The target was a relaxase/mobilization nuclease domain-containing protein from Bacillaceae, possibly a single domain of a longer chain.

Target sequence: MSIVKIQKVKDLKAVINYSTQDHKTNEELVTSYECAIETIDRDFKSVLVDYNEKYDSNKNLSARMIIQSFDSDDNLTPEQVHQYGVEFADNYLKGNHQYAVITHTETDNLHNHIIFNDIDFNSLKVFDSKRVNTLDRLREENDKISEKYGLSVIE

Starting design, a helical minibinder of 64 residues: DLEREIYRLQRRIIRLLRKIKSKEQKKIFIEMLVAIDEEEDIEIRKAYVKRLKEMVEKYLEENR

Modelled complex:
């Protein structure tokens, strides 16, 4: 059984530094898309600059984090969990958002932190958790992963 | 403006880095990006980012 939730990221550098500590993960369990983990703040800002130019705005940097937790009874390896997180991020974000997937192994319940830029870098539209049925779609994409790989699902 | 130009150069560099097969070489270039960000003089920062982009392009050309 896997559980997903989404929350705002208040301080991107702090969340990344905490999430990538050696006792929580290792470099084999960190994947990024359209950014590098070491420069993620500036990489996200590069899209923000384009957004603010297009809309003549002064938006501040904003990011979201999805936490995807796995049941220890599913007997998954950290590498499997990491692959599932990357597949989930690709499906959910559709290749339009910069993201990082960081797999945490410090507890028996392995989980992924999926940190992504609020701004779609192709459309320059902002992720809107209130206007789109975002939580239902989040759970649906997570359930598809669970069904594909024979994991437990929450109803 | 200069800050916007630097961000766009960095984004171009990040996309080029995806083509690098060597994890070790990719880390070296990323460390250079990090060090460049610490430079306070924005004109010097732009010059360094431009040079780094050229270095990455040359590496990719030589290691096709």
């Amino acid at each position: 059984m896997s559980i997903v939730k989404i929350q705002k990221v208040k301080d991107l550098k702090a969340v990344i530094n905490y999430s990538t500590q050696d006792h929580k993960t290792n470099e084999e369990l960190v994947t990024s898309y359209e950014c590098a983990i070491e420069t993620i703040d500036r990489d996200f800002k590069s899209v923000l600059v384009d957004y603010n130019e297009k809309y003549d705005s002064n938006k501040n940097l904003s990011a979201r984090m999805i936490i995807q937790s796995f049941d220890s009874d599913d007997n998954l390896t950290p590498e499997q969990v990491h692959q599932y997180g990357v597949e989930f991020a690709d499906n959910y974000l559709k290749g339009n958002h910069q993201y990082a997937v960081i797999t945490h192994t410090e507890t028996d319940n392995l989980h992924n932190h999926i940190i992504f830029n609020d701004i779609d870098f192709n459309s320059l539209k902002v992720f809107d958790s209130k206007r789109v049925n975002t939580l239902d779609r989040l759970r649906e994409e997570n359930d598809k992963i669970s069904e594909k790989y024979g994991l437990s699902v929450i109803e | 403006d200069l800050e916007r130009e630097i961000y766009r150069l960095q984004r171009r560099i990040i996309r080029l880095l995806r083509k690098i097969k060597s994890k070790e070489q990719k880390k070296i270039f990323i460390e250079m990006l990090v060090a460049i960000d610490e430079e306070e003089d924005i004109e010097i920062r732009k010059a360094y980012v431009k040079r780094l982009k050229e270095m990455v392009e040359k590496y990719l050309e030589e290691n096709r």

The site centred on a target helix running from Arg42 to Glu53 and the loop before it. Acidic target side chains, including Glu34, Asp43, Asp50 and Glu53, faced the binder's arginine-rich first helix. All structures and outcomes described here were computed, and none was measured.

## Variant 1

Arg8Ile, Gln10Glu and Leu33Ala altered the starting design. Arg8 had formed salt bridges with target Asp50 and Glu53, Gln10 had hydrogen-bonded to target Arg42 and Asp43, and Leu33 had touched target Thr39. In the predictions, the set seemed to hurt binding severely, and no reliable pose emerged. Losing a cation while adding an anion probably suited the acidic surface poorly.

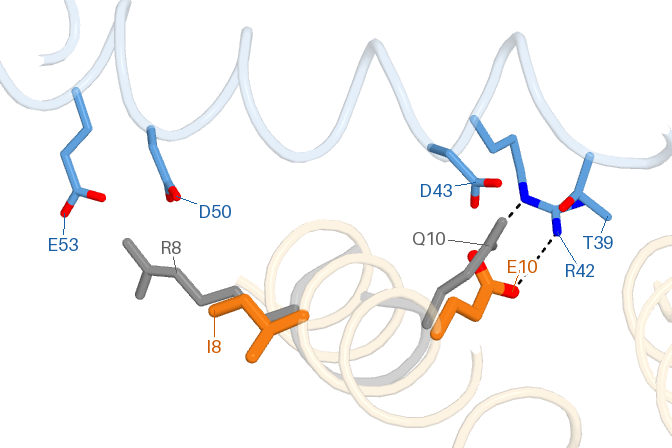
Gln10Glu and Arg8Ile near target Arg42, Asp43, Asp50 and Glu53, with old side chains gray, new ones orange and target residues blue. In every panel, a dashed line is a polar contact in that particular model; a bond that most other predictions lack is treated as absent in the text.

## Variant 2

Ile6Ala, Tyr7Phe and Lys27Glu changed residues that had, respectively, grazed target Arg42, rested along the target helix and paired with target Glu27. Predicted affinity fell, and the binder's placement became uncertain. Turning an ion pair into a repulsion may have contributed.

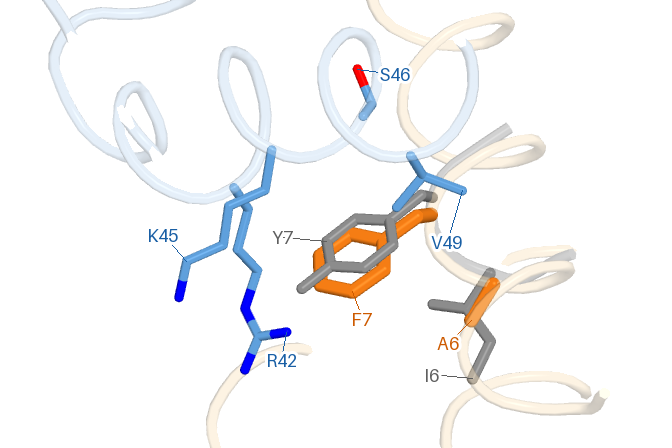
Tyr7Phe and Ile6Ala beside target Arg42, Lys45, Ser46 and Val49.

## Variant 3

Arg4Glu and Arg8Ser replaced two partners of target Glu53, while Ile14His replaced a side chain lying against target Glu34, Cys35 and Asp43. The complex was predicted to form far less readily, with no dependable pose. Weaker charge complementarity was a plausible cause.

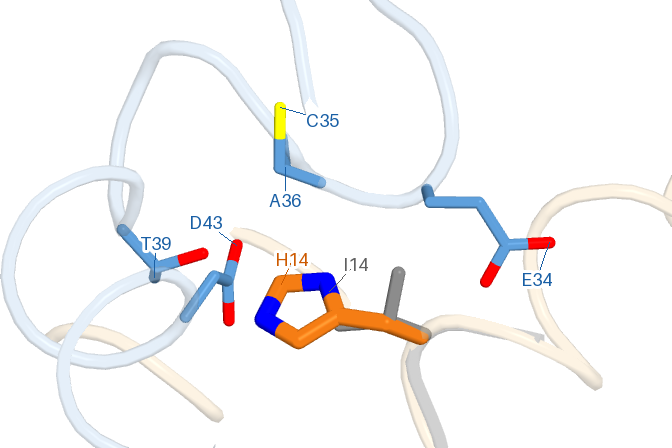
Ile14His, overlaid on the earlier pose, near target Glu34, Cys35 and Asp43.

## Variant 4

Arg4Gly, Arg15Glu and Arg18Pro removed salt bridges to target Glu53 (from Arg4) and Glu34 (from the other two). The computed verdict was strongly detrimental, and docking was unresolved. Besides the loss of charge, glycine and proline may have destabilized the helix.

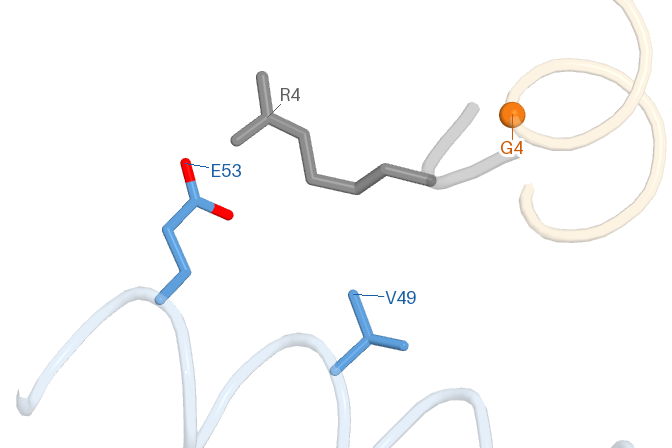
Arg4Gly beside target Val49 and Glu53.

## Variant 5

Tyr7Glu, Gln10Asp and Arg18Tyr changed the tyrosine lying along the target helix, the glutamine bonded to target Asp43 and an arginine paired with target Glu34. Modelled binding suffered greatly, and no clear pose remained. The new carboxylates were probably unwelcome on an acidic site.

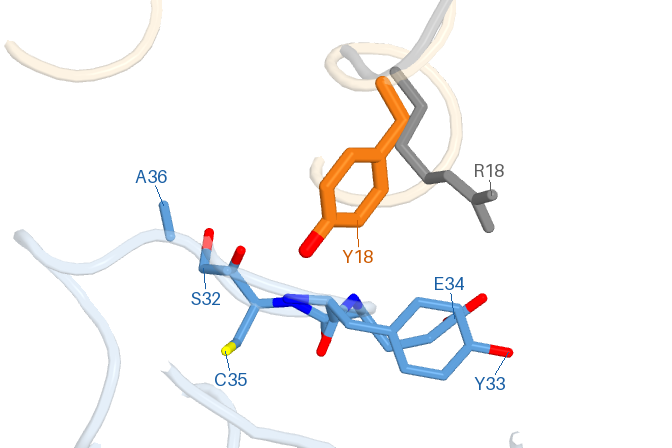
Arg18Tyr, overlaid on the earlier pose, near target Tyr33 and Glu34.

## Variant 6

Gln10Arg and Ile14Phe replaced two neighbours of target Asp43, and Leu16Ala changed a residue with no stable target contact. Predicted affinity rose, and this variant became the current lead.

Arg10 lay against target Arg42 and formed a salt bridge with Asp43. Phe14 kept the isoleucine's contacts with target Glu34, Cys35 and Asp43 and also reached Ala36. Binder Arg18 gained packing and a hydrogen bond with target Tyr33, although binder Tyr7 left target Arg42 and binder Arg15 lost its salt bridge. Better charge pairing and fuller coverage of the loop probably helped, but neither was tested alone.

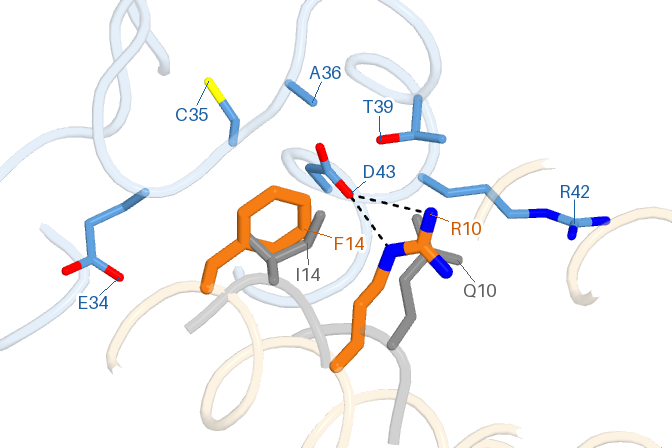
Ile14Phe and Gln10Arg among target Glu34, Cys35, Ala36, Arg42 and Asp43.

## Variant 7

Ile28Ala shortened a second-helix residue that had no lasting contact with the target. The complex was predicted to form more readily, and the mutation was carried forward. Ala28 made no contact either, and binder Lys27 and Asp37 lost their salt bridges, so the contacts did not explain the gain.

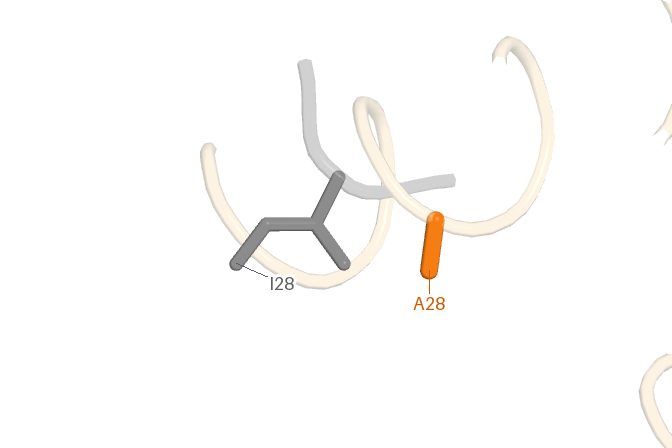
Ile28Ala, with no target residue close enough to draw.

## Variant 8

Glu38Lys, Lys46Arg and Tyr59Leu all changed binder residues outside the interface. The computed verdict was beneficial, and the variant became the current lead. None of the new side chains engaged the target, though a more positive net charge may have favored association.

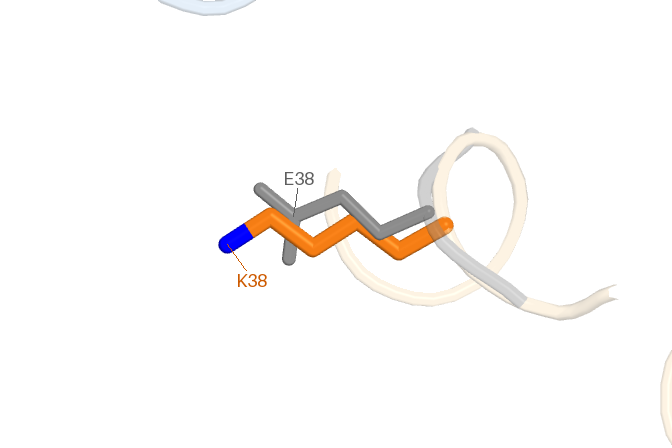
Glu38Lys, with no target residue within drawing range.

## Variant 9

Arg10Tyr removed the salt bridge to target Asp43, Phe14Leu replaced the ring on the target loop, and Lys23Ala changed a residue no longer in steady contact. The combination seemed to harm predicted binding badly, leaving no trustworthy pose. Disturbing two central contacts at once was the likely reason.

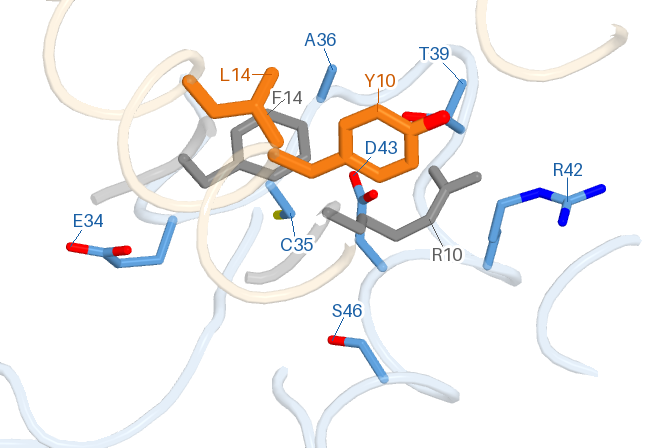
Phe14Leu and Arg10Tyr near target Glu34, Cys35, Ala36, Arg42 and Asp43.

## Variant 10

Arg10Phe and Arg18Glu replaced the partners of target Asp43 and Glu34, and Leu33Asn changed a residue that only brushed target Thr39. Predicted affinity fell sharply, and the pose was uncertain. Neither salt bridge was now possible, and target Glu34 may have repelled the new glutamate.

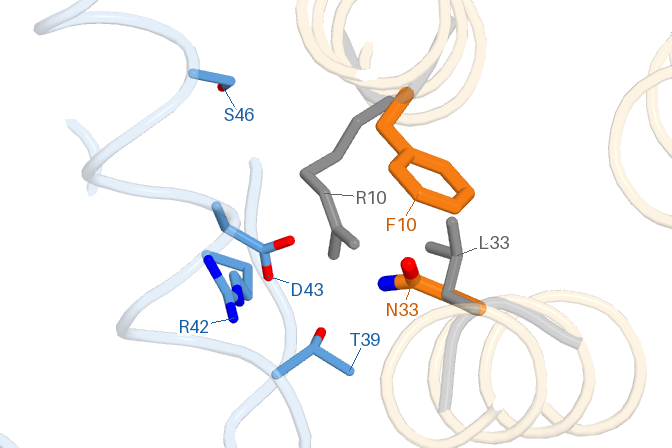
Arg10Phe and Leu33Asn, overlaid on the earlier pose, near target Thr39, Arg42 and Asp43.

## Variant 11

Tyr7Phe altered the ring on target Lys45, Ser46 and Val49, Arg10Gln reverted the partner of target Asp43, and Lys23Gln lay outside the interface. The complex was predicted to form much less readily.

Phe7 kept the tyrosine's contacts and added target Arg42, while Gln10 offered Asp43 a hydrogen bond in place of a salt bridge. Binder Glu3 paired with target Arg42, but binder Arg45 came close to that same positive charge. The lost salt bridge was a likely contributor, although the missing tyrosine hydroxyl could also have mattered.

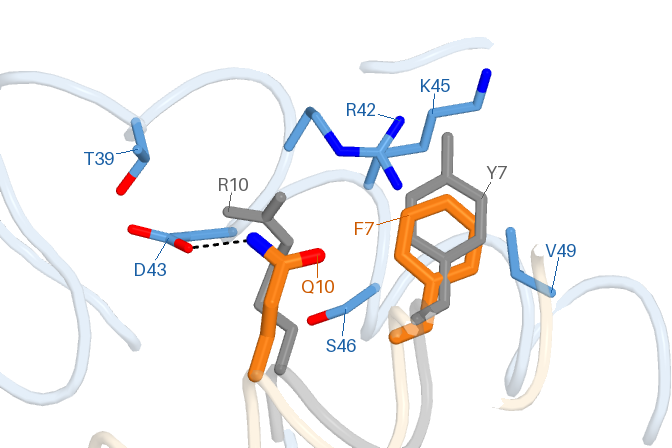
Tyr7Phe and Arg10Gln beside target Arg42, Asp43, Lys45, Ser46 and Val49.

## Variant 12

Arg8Glu, Arg10Ser and Arg11Asp removed salt bridges to target Glu53, Asp43 and Asp50, respectively. Arg11 had also touched target Ser46 and Val47 and hydrogen-bonded to the Phe121 backbone. The computed verdict was heavily detrimental, with no credible pose. Acid now faced acid, which probably opposed docking.

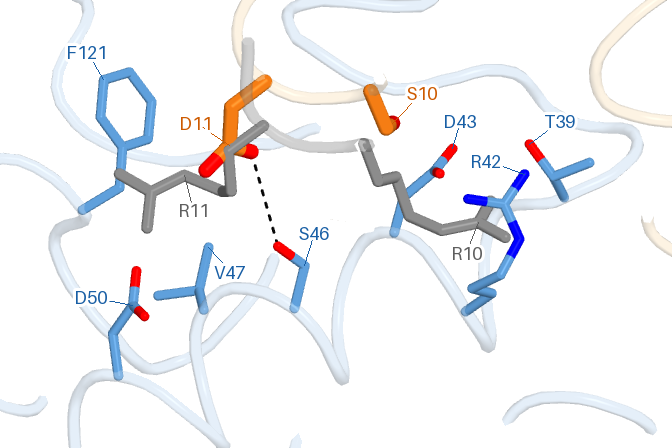
Arg11Asp and Arg10Ser near target Asp43, Ser46, Val47, Asp50 and Phe121.

## Variant 13

Ile30Val trimmed a side chain resting on target Ala36 and Glu38. It seemed not to matter for predicted binding, and the current lead stayed. Valine kept both contacts, suggesting that the extra carbon was dispensable.

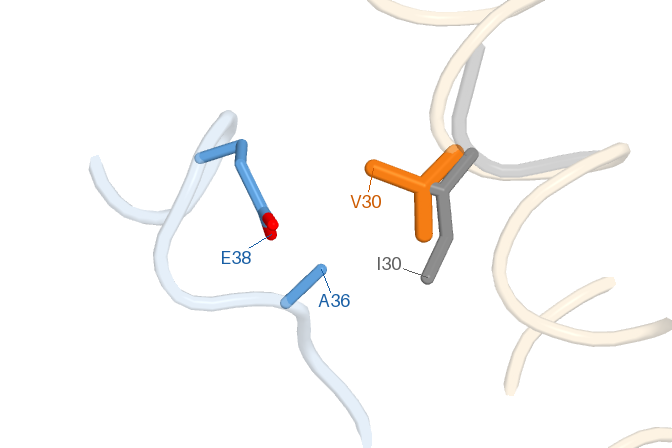
Ile30Val against target Ala36 and Glu38.

## Variant 14

Arg11Gln, Phe14Asn and Leu33Ala changed the partner of target Asp50, the ring on the target loop and a marginal neighbour of target Thr39. Predicted affinity dropped steeply, and no placement was convincing. The neutral amides probably could not replace arginine's charge or phenylalanine's broad surface.

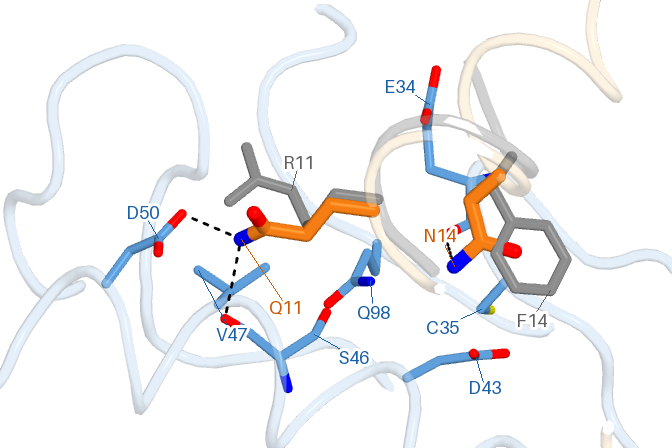
Phe14Asn and Arg11Gln near target Glu34, Cys35, Ser46, Val47 and Asp50.

## Variant 15

Arg18Leu replaced a side chain that hydrogen-bonded to target Tyr33, paired with Glu34 and lay against both. The complex was predicted to form less readily. Leucine retained only the packing on Tyr33, which suggested that this position needed arginine's polar tip as well as its hydrocarbon stem.

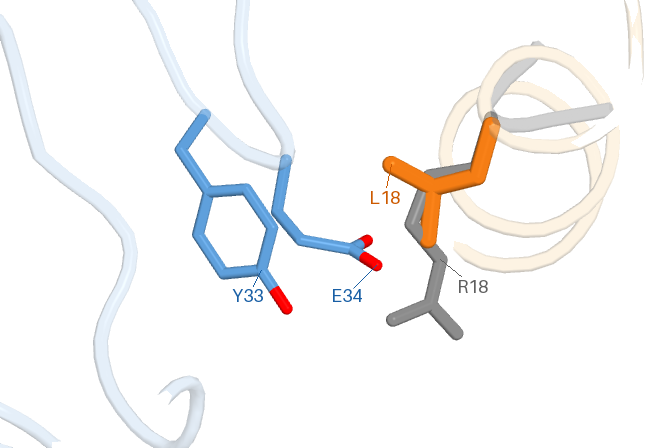
Arg18Leu beside target Tyr33 and Glu34.

## Variant 16

Val56Ile enlarged a third-helix residue with no steady target contact. The computed verdict was inconsequential, and the mutation was not kept. Isoleucine likewise stayed off the target, as might be expected of so conservative a swap.

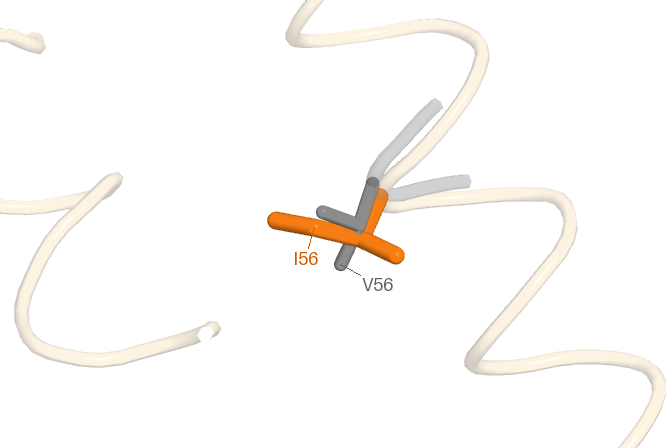
Val56Ile, with no target residue near enough to show.

## Variant 17

Arg12Ile and Ile20Thr changed residues outside the interface, while Ile30Val again trimmed the contact with target Ala36 and Glu38. The set seemed to help predicted binding and became the current lead.

Val30 kept its contacts, and the other two made none. Binder Lys26, however, gained hydrogen bonds to target Ser32 and the Cys35 backbone. Because Ile30Val alone had been neutral, the other mutations may have helped indirectly, perhaps by adjusting how the binder's helices sat.

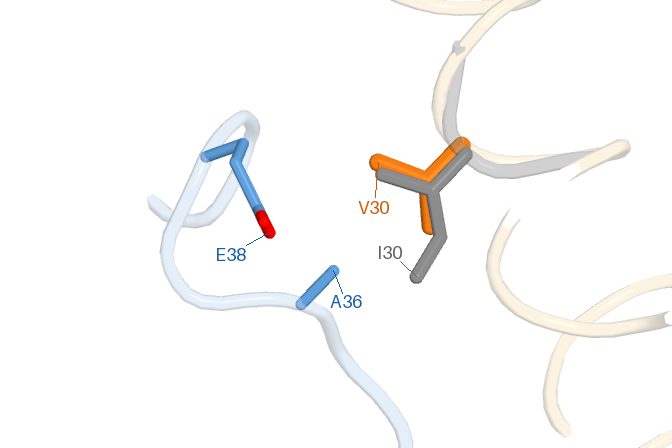
Ile30Val next to target Ala36 and Glu38.

## Variant 18

Arg10Lys replaced the arginine that paired with target Asp43 and lay against Arg42 and Ser46. Predicted affinity fell markedly, and the current lead stayed.

Lysine preserved the salt bridge but lost the packing, and the pose shifted. Binder Tyr7 left target Lys45 and Val49, and binder Arg11 left Ser46. New salt bridges from binder Arg15 and Lys23 did not compensate. Charge alone was evidently insufficient, and arginine's flat guanidinium group may have held the helix in place.

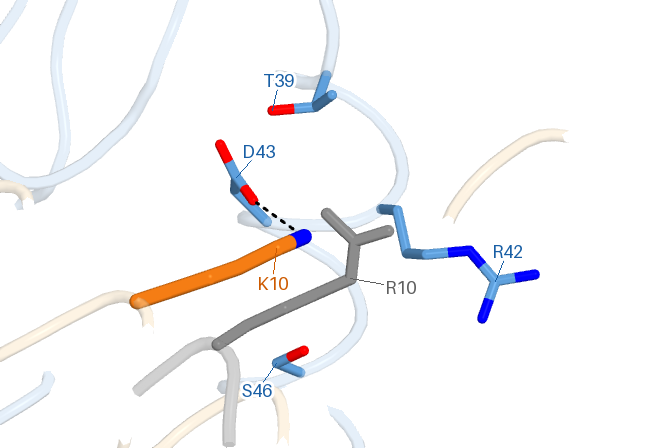
Arg10Lys near target Thr39, Arg42, Asp43 and Ser46.

## What the predictions favored

The best design was variant 17, which also carried the mutations of variants 6, 7 and 8. It had a confidently modelled interface and was predicted to bind far better than the starting design.

Final sequence: DLEREIYRLRRIIFRALRKTKSKEQKKAFVEMLVAIDKEEDIEIRRAYVKRLKEMVEKLLEENR

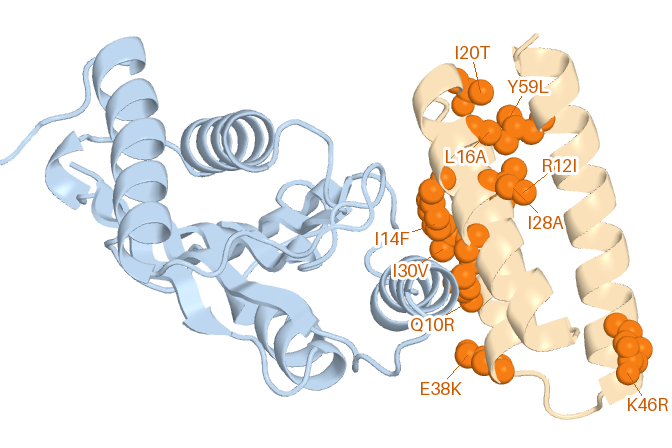
The final complex, with the target pale blue, the binder pale orange and the side chains that differ from the start as orange spheres.

The predictions favored a basic first helix with aromatic rings at two positions. Single mutations gave the clearest support to binder Arg10, which both packed and paired with target Asp43, and binder Arg18, which engaged target Tyr33 and Glu34. Binder Tyr7 and Arg11 lay along the target helix, Arg4 paired with target Glu53, and Phe14 covered the target loop, although these were only ever changed in groups. On the binder's second helix, Lys26 supplied hydrogen bonds to target Ser32 and Cys35, and position 30 accepted valine or isoleucine against target Ala36 and Glu38.

The predictions disfavored lysine at binder position 10 and leucine at 18. They also went against every combination that placed an acidic residue on the first helix's binding face, replaced Tyr7 or shrank Phe14.